# A minibinder for a Strongyloidea MSP domain-containing protein

A lone tryptophan sits on a strand of the target, an MSP domain-containing protein from Strongyloidea. The site around it takes in neighbouring strands and the loops near the start of the chain. The binder is a helical miniprotein of 94 residues. All structures and effects on binding described here are computed, not measured in a laboratory.

Target sequence: MDGVVCFQNPRLPLLIKSGVTRHWMSNLSDRALNYKLTLENPDSCFSIDPGQISGEIPAHGHISIIITRKPGVGKEDKLTIEYTGELTGKTVVRMVPVA

Starting binder: SEESELLREFVLALYDLGPDRAFRALIRRARRLGFSRRDLRRLRRAFRRYKRASERLERSLGSDDRDNDANERAWDALMRAIRDAARRARRRRQ

Predicted structure:
């Protein structure tokens, strides 16, 4: 957690039910940022919309990341967000299957 | 900017200290920066809404999309309230 790119609950993981879920990924800085998303587990039960694996987040803005979870019990994963530009950094958030 | 630094400090405090202590620290900083009484009231209101939405989401464990949506909107409203109040206070000092 670096206070530049974050989700709405800094202390909570992303809670992801089976099917399609959306989460706002926010850019709190004064600069538009280029980002890249990576899932830690190559066999993850989660997948991110292919068009959103990389892109740009507007300064003071957000994008709605679309996450799909396979049917079944599911297993935790981690989402790494790398961003570049005039600001460079990395943050990691847990992805937790629920219900 | 001063606004973005304040937001960053608040978000890091949310992570490190939890919501109540983070908000108390935010209010102390806001008073030193000259936030108006009206803006301090707006921040308290936005924070209460954010805290309630966050607690509801935790209780439902994300099973209801409406809880996630409400939490995201309350978060955005709180972030905007902080940024706007900080901008107004900065303008008054300059």
């Amino acid at each position: 957690m670096d206070g530049v790119v974050c989700f709405q609950n800094p202390r909570l993981p992303l809670l992801i039910k089976s099917g399609v879920t959306r989460h706002w990924m926010s850019n709190l800085s004064d600069r538009a940022l280029n980002y890249k998303l990576t899932l830690e587990n190559p066999d993850s039960c989660f997948s991110i919309d292919p068009g959103q694996i990389s892109g740009e987040i507007p300064a003071h803005g957000h994008i709605s990341i679309i996450i799909t979870r396979k049917p079944g019990v599911g297993k935790e994963d981690k989402l790494t967000i790398e961003y570049t530009g005039e600001l460079t950094g990395k943050t990691v958030v847990r992805m937790v299957p629920v219900a | 900017s001063e606004e973005s630094e304040l937001l960053r400090e608040f978000v890091l405090a949310l992570y490190d200290l939890g919501p109540d202590r983070a908000f108390r620290a935010l209010i102390r900083r806001a008073r030193r920066l000259g936030f108006s009484r009206r803006d301090l009231r707006r921040l308290r209101r936005a924070f209460r809404r954010y805290k309630r939405a966050s607690e509801r989401l935790e209780r439902s464990l994300g099973s209801d999309d409406r809880d996630n949506d409400a939490n995201e909107r309350a978060w955005d409203a709180l972030m905007r309230a902080i940024r706007d109040a900080a901008r107004r206070a900065r303008r008054r000092r300059q």

The binder's helix 4 lies across that tryptophan, W24, and reaches the target loop containing Q8, N9 and P10. Helix 3 meets the same loop, while helix 1 covers the target's amino terminus. Each variant is made from the incumbent, the best design so far, and compared with it.

## 1. Y15M and L61I

On helix 1, Y15 rests against target M1 and P10 and hydrogen-bonds through its backbone to target R11. L61, in a binder loop, grazes target L15 and V98. If Y15M and L61I are introduced, binding is predicted to weaken.

M15 keeps the tyrosine's partners and I61 settles against target V98, but binder L12 loses target M1. A flexible methionine may support this corner less well than a ring, although either edit could be responsible.

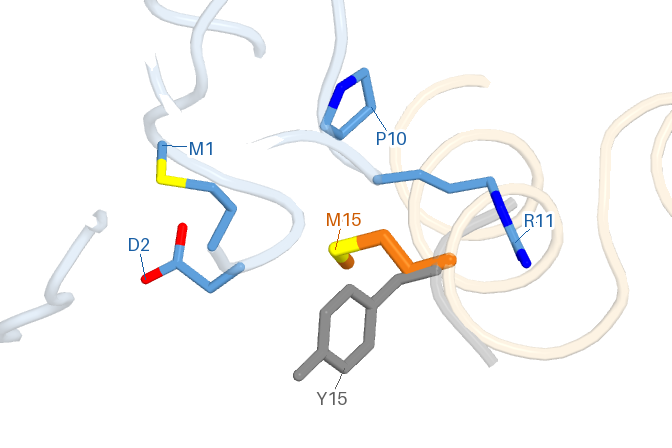
Y15M beside target M1, P10 and R11, with the old side chain gray, the new one orange and target residues blue. Each close-up shows one of several predicted models, with close polar atoms joined by dashes; only those that persist from model to model count as bonds in the text.

## 2. D16Y and W75E

D16 on helix 1 only brushes target R11, whereas W75 on helix 4 lies against target C6, Q8 and P10. Swap in D16Y and W75E and the design ends up a far weaker binder in the prediction.

Y16 merely skims target M1. E75 keeps target Q8 and hydrogen-bonds to the N9 backbone, but gives up C6 and P10. Placing a charge where a broad ring covered nonpolar surface is the likely cost.

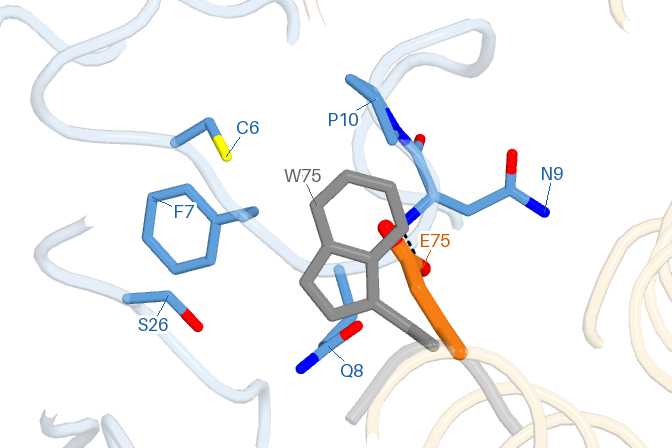
W75E with target C6, Q8, N9 and P10.

## 3. G18F and R83T

G18, in a binder loop, lies at the edge of target R11. R83 on helix 4 both leans on target H60 and hydrogen-bonds to it. Predicted binding after these edits is much worse than that of the incumbent.

Neither new side chain finds a lasting partner. Threonine is probably too short to reach the histidine, and replacing glycine may strain the loop.

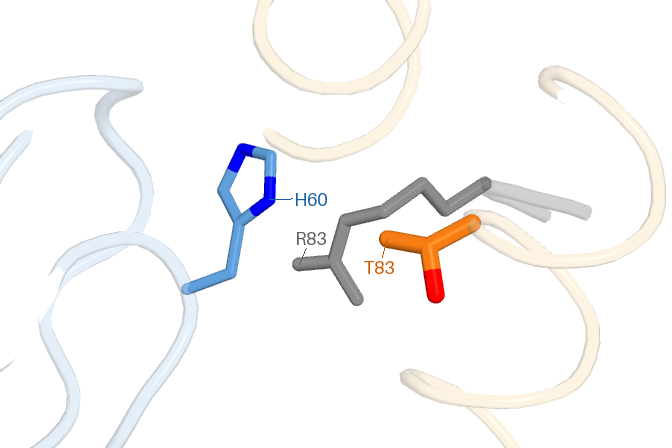
R83T with target H60.

## 4. L12Q and R83K

Binder L12 on helix 1 covers target M1, D2 and G3, and binder R83 engages target H60. The thing to know about this pair of edits is that it weakens the modelled interaction.

Q12 hardly reaches the amino terminus, while K83 stays against target H60 without the hydrogen bond. Both the lost nonpolar packing and the missing guanidinium group plausibly contribute.

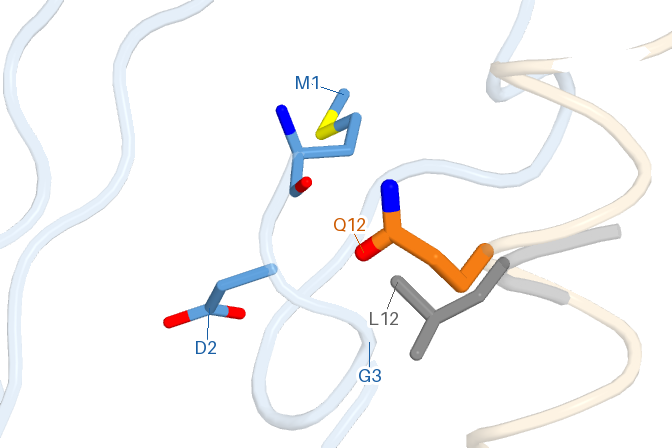
Binder edit L12Q with target M1, D2 and G3.

## 5. R8A and R83Q

R8 on helix 1 hydrogen-bonds to the backbone of target D2 and rests on target G3. Binder R83 pairs with target H60. Note on R8A with R83Q: predicted binding goes down.

A8 still touches target G3 but cannot make the side-chain hydrogen bond. Q83 preserves both kinds of contact with the histidine. This casts suspicion on position 8, though both edits also remove positive charge.

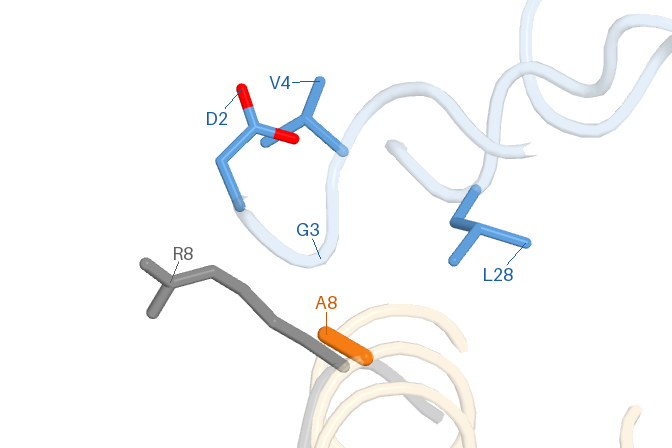
R8A with target D2, G3, V4 and L28.

## 6. L12N and W75T

Binder L12 lies over target M1, D2 and G3, and binder W75 over target C6, Q8 and P10. If L12N and W75T are introduced, binding is expected to weaken sharply.

N12 makes only glancing contact. T75 touches target Q8 and bonds to its backbone, but reaches neither C6 nor P10. Small polar side chains apparently cannot replace the packing of these larger, hydrophobic ones.

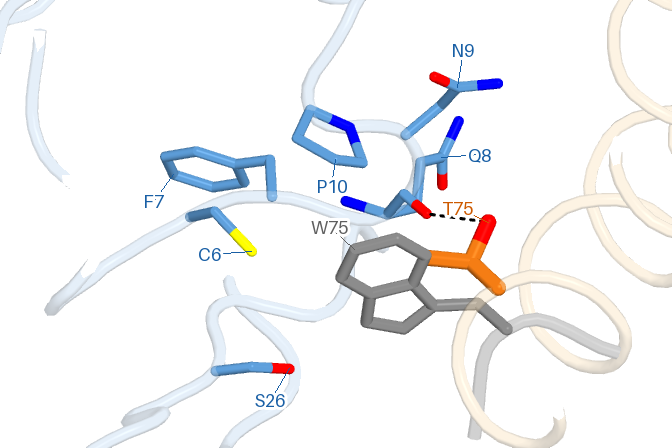
W75T with target C6, Q8 and P10.

## 7. E72Q and M79L

On helix 4, E72 sits against target Q8 and W24 and hydrogen-bonds to the W24 backbone. Further along, M79 just reaches target L28. Swap in E72Q and M79L and the design ends up a stronger predicted binder. Both edits are carried forward in the new incumbent.

Q72 retains the glutamate's contacts and adds target H23, while L79 nestles against target L28. A neutral amide is probably cheaper to bury than a carboxylate, and the leucines make a natural hydrophobic pair. The variant does not separate these benefits.

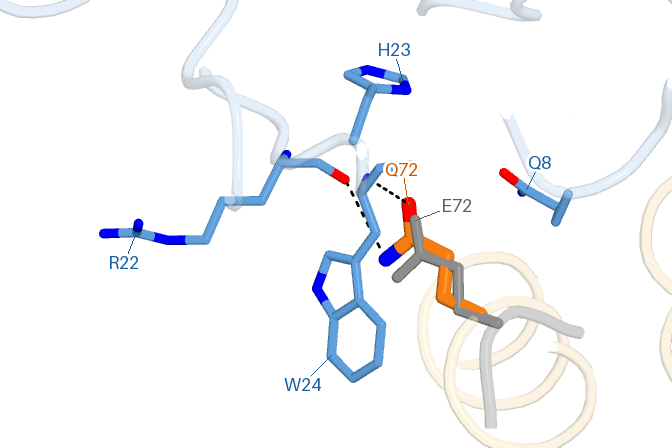
E72Q with target Q8, R22, H23 and W24.

## 8. L57E and W75F

L57 on helix 3 skims target Q8, N9 and L15. In the new incumbent, W75 bears on target Q8 alone. Computed binding after L57E and W75F is on par with that of the incumbent, and neither edit is kept.

E57 hydrogen-bonds to target Q8, and F75 fits against target C6, F7 and Q8. The added contacts bring no net gain, so the edits may each be neutral or may offset one another.

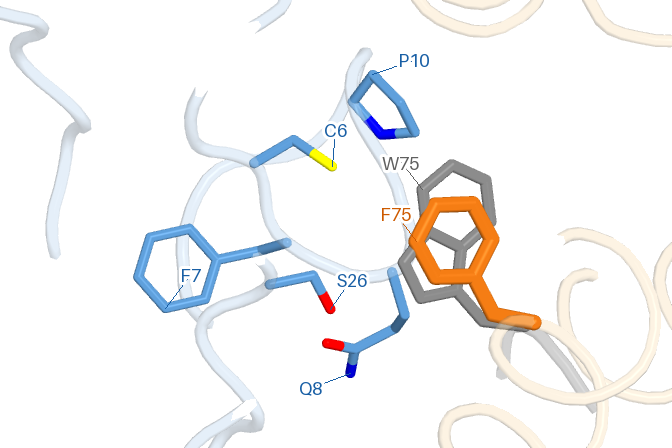
W75F with target C6, F7 and Q8.

## 9. R8A and N68D

Binder R8 contacts target D2 and G3. N68 on helix 4 hydrogen-bonds to target Q8 and the backbone of target R22. The thing to know about R8A with N68D is that it greatly weakens the predicted interaction.

A8 keeps only target G3, and D68 has no stable contact. Aspartate matches asparagine in shape but lacks its hydrogen-bond donor. That may explain why the loss is larger than in variant 5, which also carries R8A.

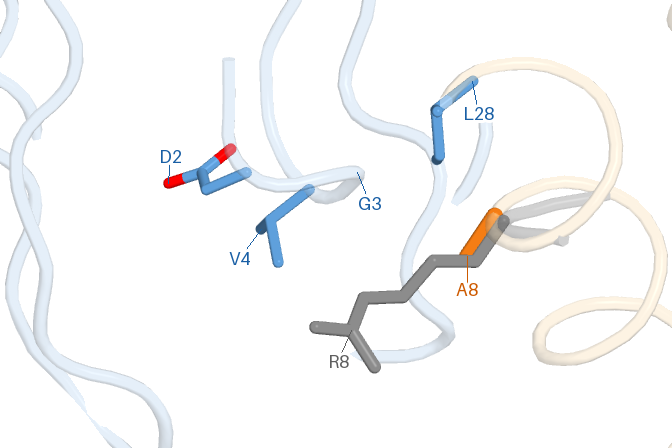
R8A with target D2 and G3.

## 10. S4T and D76Y

S4 on helix 1 hydrogen-bonds to target D30, and D76 on helix 4 adjoins target W24. Note on S4T with D76Y: modelled binding stays put, and so does the incumbent.

T4 keeps the bond and adds packing against target S29 and D30. Y76 spans target W24 and H62 and bonds to the H60 backbone. Both positions seem to accept more bulk, but the contacts do not explain why nothing is gained.

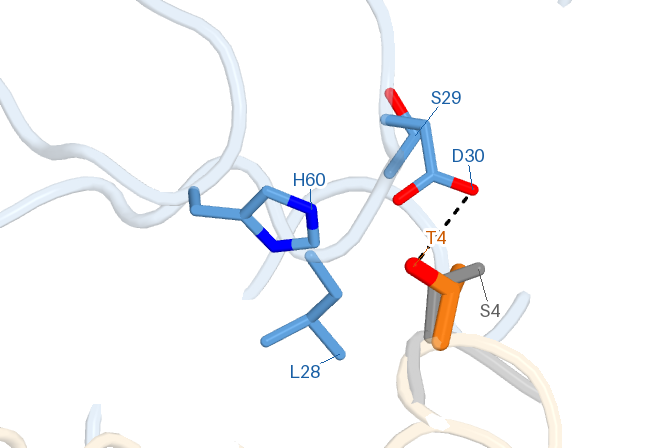
S4T with target S29 and D30.

## 11. Q72E and L79E

Binder Q72 lies against target Q8, H23 and W24, and binder L79 against target L28. If glutamate is introduced at both positions, predicted binding falls steeply.

E72 forms a salt bridge with target R22 but loses H23. E79 scarcely meets target L28, and binder N71 loses its bond to target N9. Since Q72E only restores the starting residue, the new charge facing a leucine is the likelier source of so large a loss.

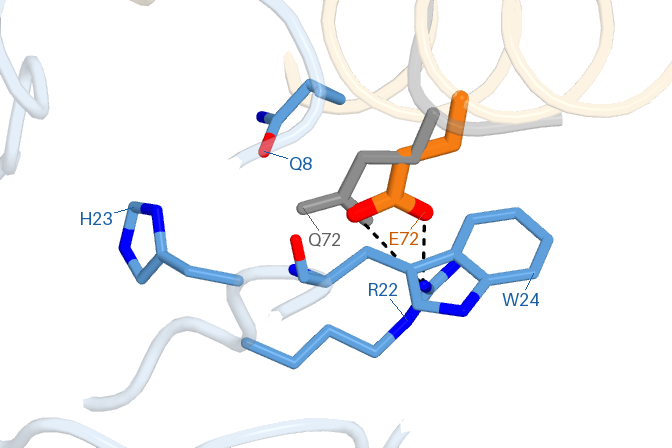
Q72E with target Q8, R22, H23 and W24.

## 12. R8S and L57F

Binder R8 bonds to the target D2 backbone and touches G3, while binder L57 sits loosely near target Q8, N9 and L15. Swap in R8S and L57F and the design is predicted to bind much like the incumbent, which stays.

S8 hydrogen-bonds to the backbone of target G3, and F57 meets target L15. Unlike alanine, serine can still bond to the target's main chain, which may be why it is tolerated. Compensation by F57 is also possible.

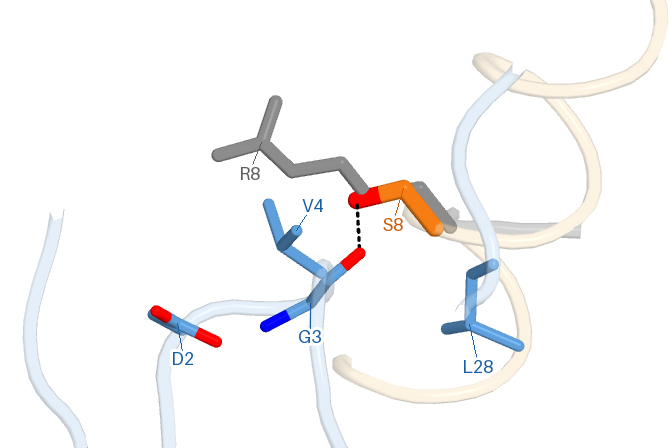
R8S with target D2, G3 and V4.

## 13. V11A and W75F

V11 on helix 1 presses on target M1 and L28, and binder W75 on target Q8. Predicted binding after V11A and W75F is better than that of the incumbent, so both edits are carried forward.

A11 touches the target only lightly, F75 lies along target C6, F7 and Q8, and binder R73 now reaches target W24. The smaller side chains may let the helices seat more comfortably. W75F brings no gain alongside L57E in variant 8, so the credit cannot go to phenylalanine alone.

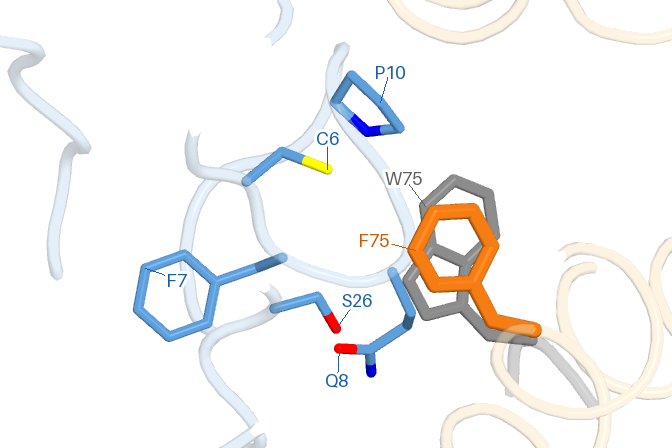
W75F with target C6, F7, Q8 and P10.

## 14. L61M and F75Y

Binder L61 brushes target L15 and V98, and binder F75 covers target C6, F7 and Q8. The thing to know about L61M with F75Y is that it weakens the computed interaction.

Both new residues keep the same partners, though binder Y50 loses its hydrogen bond to target N9. The added hydroxyl at position 75 may be awkward to accommodate, but the local contacts offer no clear explanation.

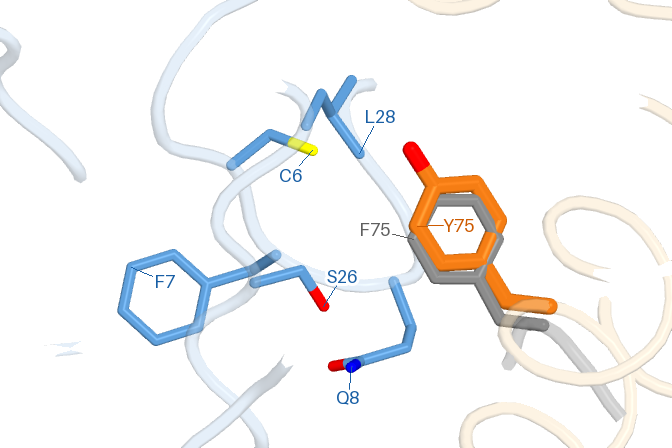
F75Y with target C6, F7, Q8 and S26.

## 15. F75R and R83K

On helix 4, F75 faces target C6, F7 and Q8, and R83 rests on target H60. Note on F75R with R83K: predicted binding goes down a long way.

R75 hydrogen-bonds to the backbone of target F7 and Q8 but loses C6, while K83 still touches target H60. As with glutamate and threonine at position 75, new polar bonds seem a poor exchange for an aromatic ring.

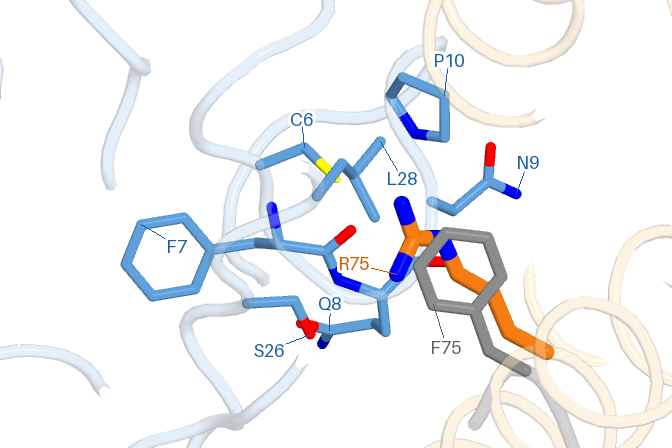
F75R with target C6, F7 and Q8.

## 16. L7D and Y50N

L7 on helix 1 grazes target L28. Y50 on helix 3 hydrogen-bonds to target N9 and the Q8 backbone. If L7D and Y50N are introduced, binding is predicted to weaken.

D7 remains marginal, and N50 has no lasting contact. Asparagine is probably too short to span the gap that tyrosine crosses. Binder S4 and R8 also lose their bonds to target D30 and D2, respectively, so the new charge may disturb helix 1.

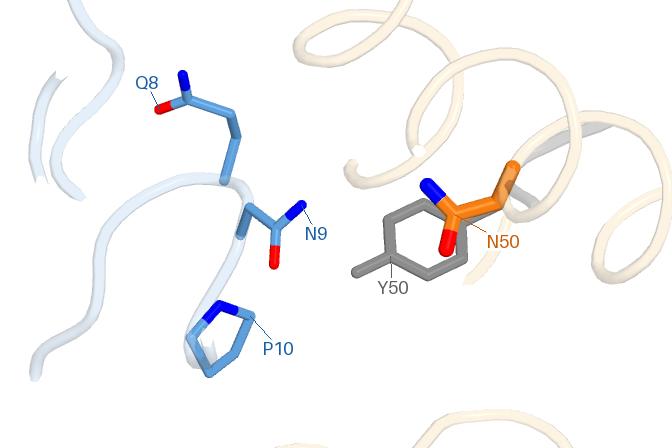
Y50N with target Q8, N9 and P10.

## 17. L61F and R83A

Binder L61 lies just within reach of target L15 and V98, and binder R83 leans on target H60. Modelled binding after L61F and R83A is worse than that of the incumbent.

F61 now packs against both hydrophobic neighbours, but A83 leaves the histidine, and binder Y50 loses its bond to target N9. These losses appear to outweigh whatever the ring adds.

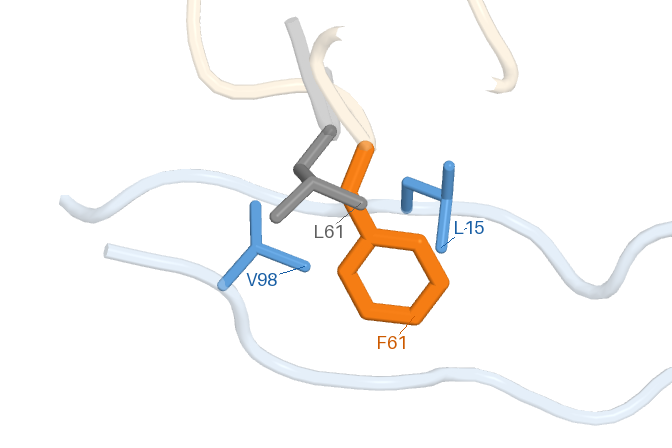
L61F with target L15 and V98.

## The resulting design

The best design is variant 13, which carries V11A, E72Q, W75F and M79L. It is predicted to bind far better than the starting design, and its interface is modelled with confidence.

Final binder: SEESELLREFALALYDLGPDRAFRALIRRARRLGFSRRDLRRLRRAFRRYKRASERLERSLGSDDRDNDANQRAFDALLRAIRDAARRARRRRQ

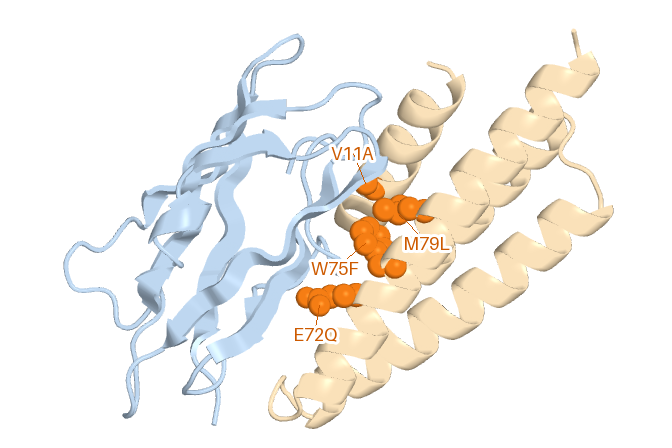
The whole final complex, with the target pale blue, the binder pale orange and side chains that differ from the start as orange spheres.

## What this target wants from a binder

Because the edits come in pairs, preferences at single positions are inferences. On helix 4, the predictions favor a hydrophobic aromatic ring at position 75, with phenylalanine against target C6, F7 and Q8 in the best design. Variants with a charged or small polar residue there fare far worse, and even tyrosine is doubtful. They also favor neutral glutamine at 72 beside target W24, leucine at 79 against target L28, asparagine at 68 between target Q8 and R22, and arginine at 83 on target H60. Acidic residues at 68 and 79 are best avoided.

On helix 1, the predictions favor leucine at 12 over the target's amino terminus, tyrosine at 15, a hydrogen-bond donor at 8, and alanine at 11 in company with F75. On helix 3, they favor keeping Y50, which is long enough to bond to target Q8 and N9.

Extra contacts from binder positions 4, 57, 61 and 76 bring no predicted gain in the pairs tried. Across this site, the predictions disfavor giving up well-fitted nonpolar packing for an added hydrogen bond or salt bridge.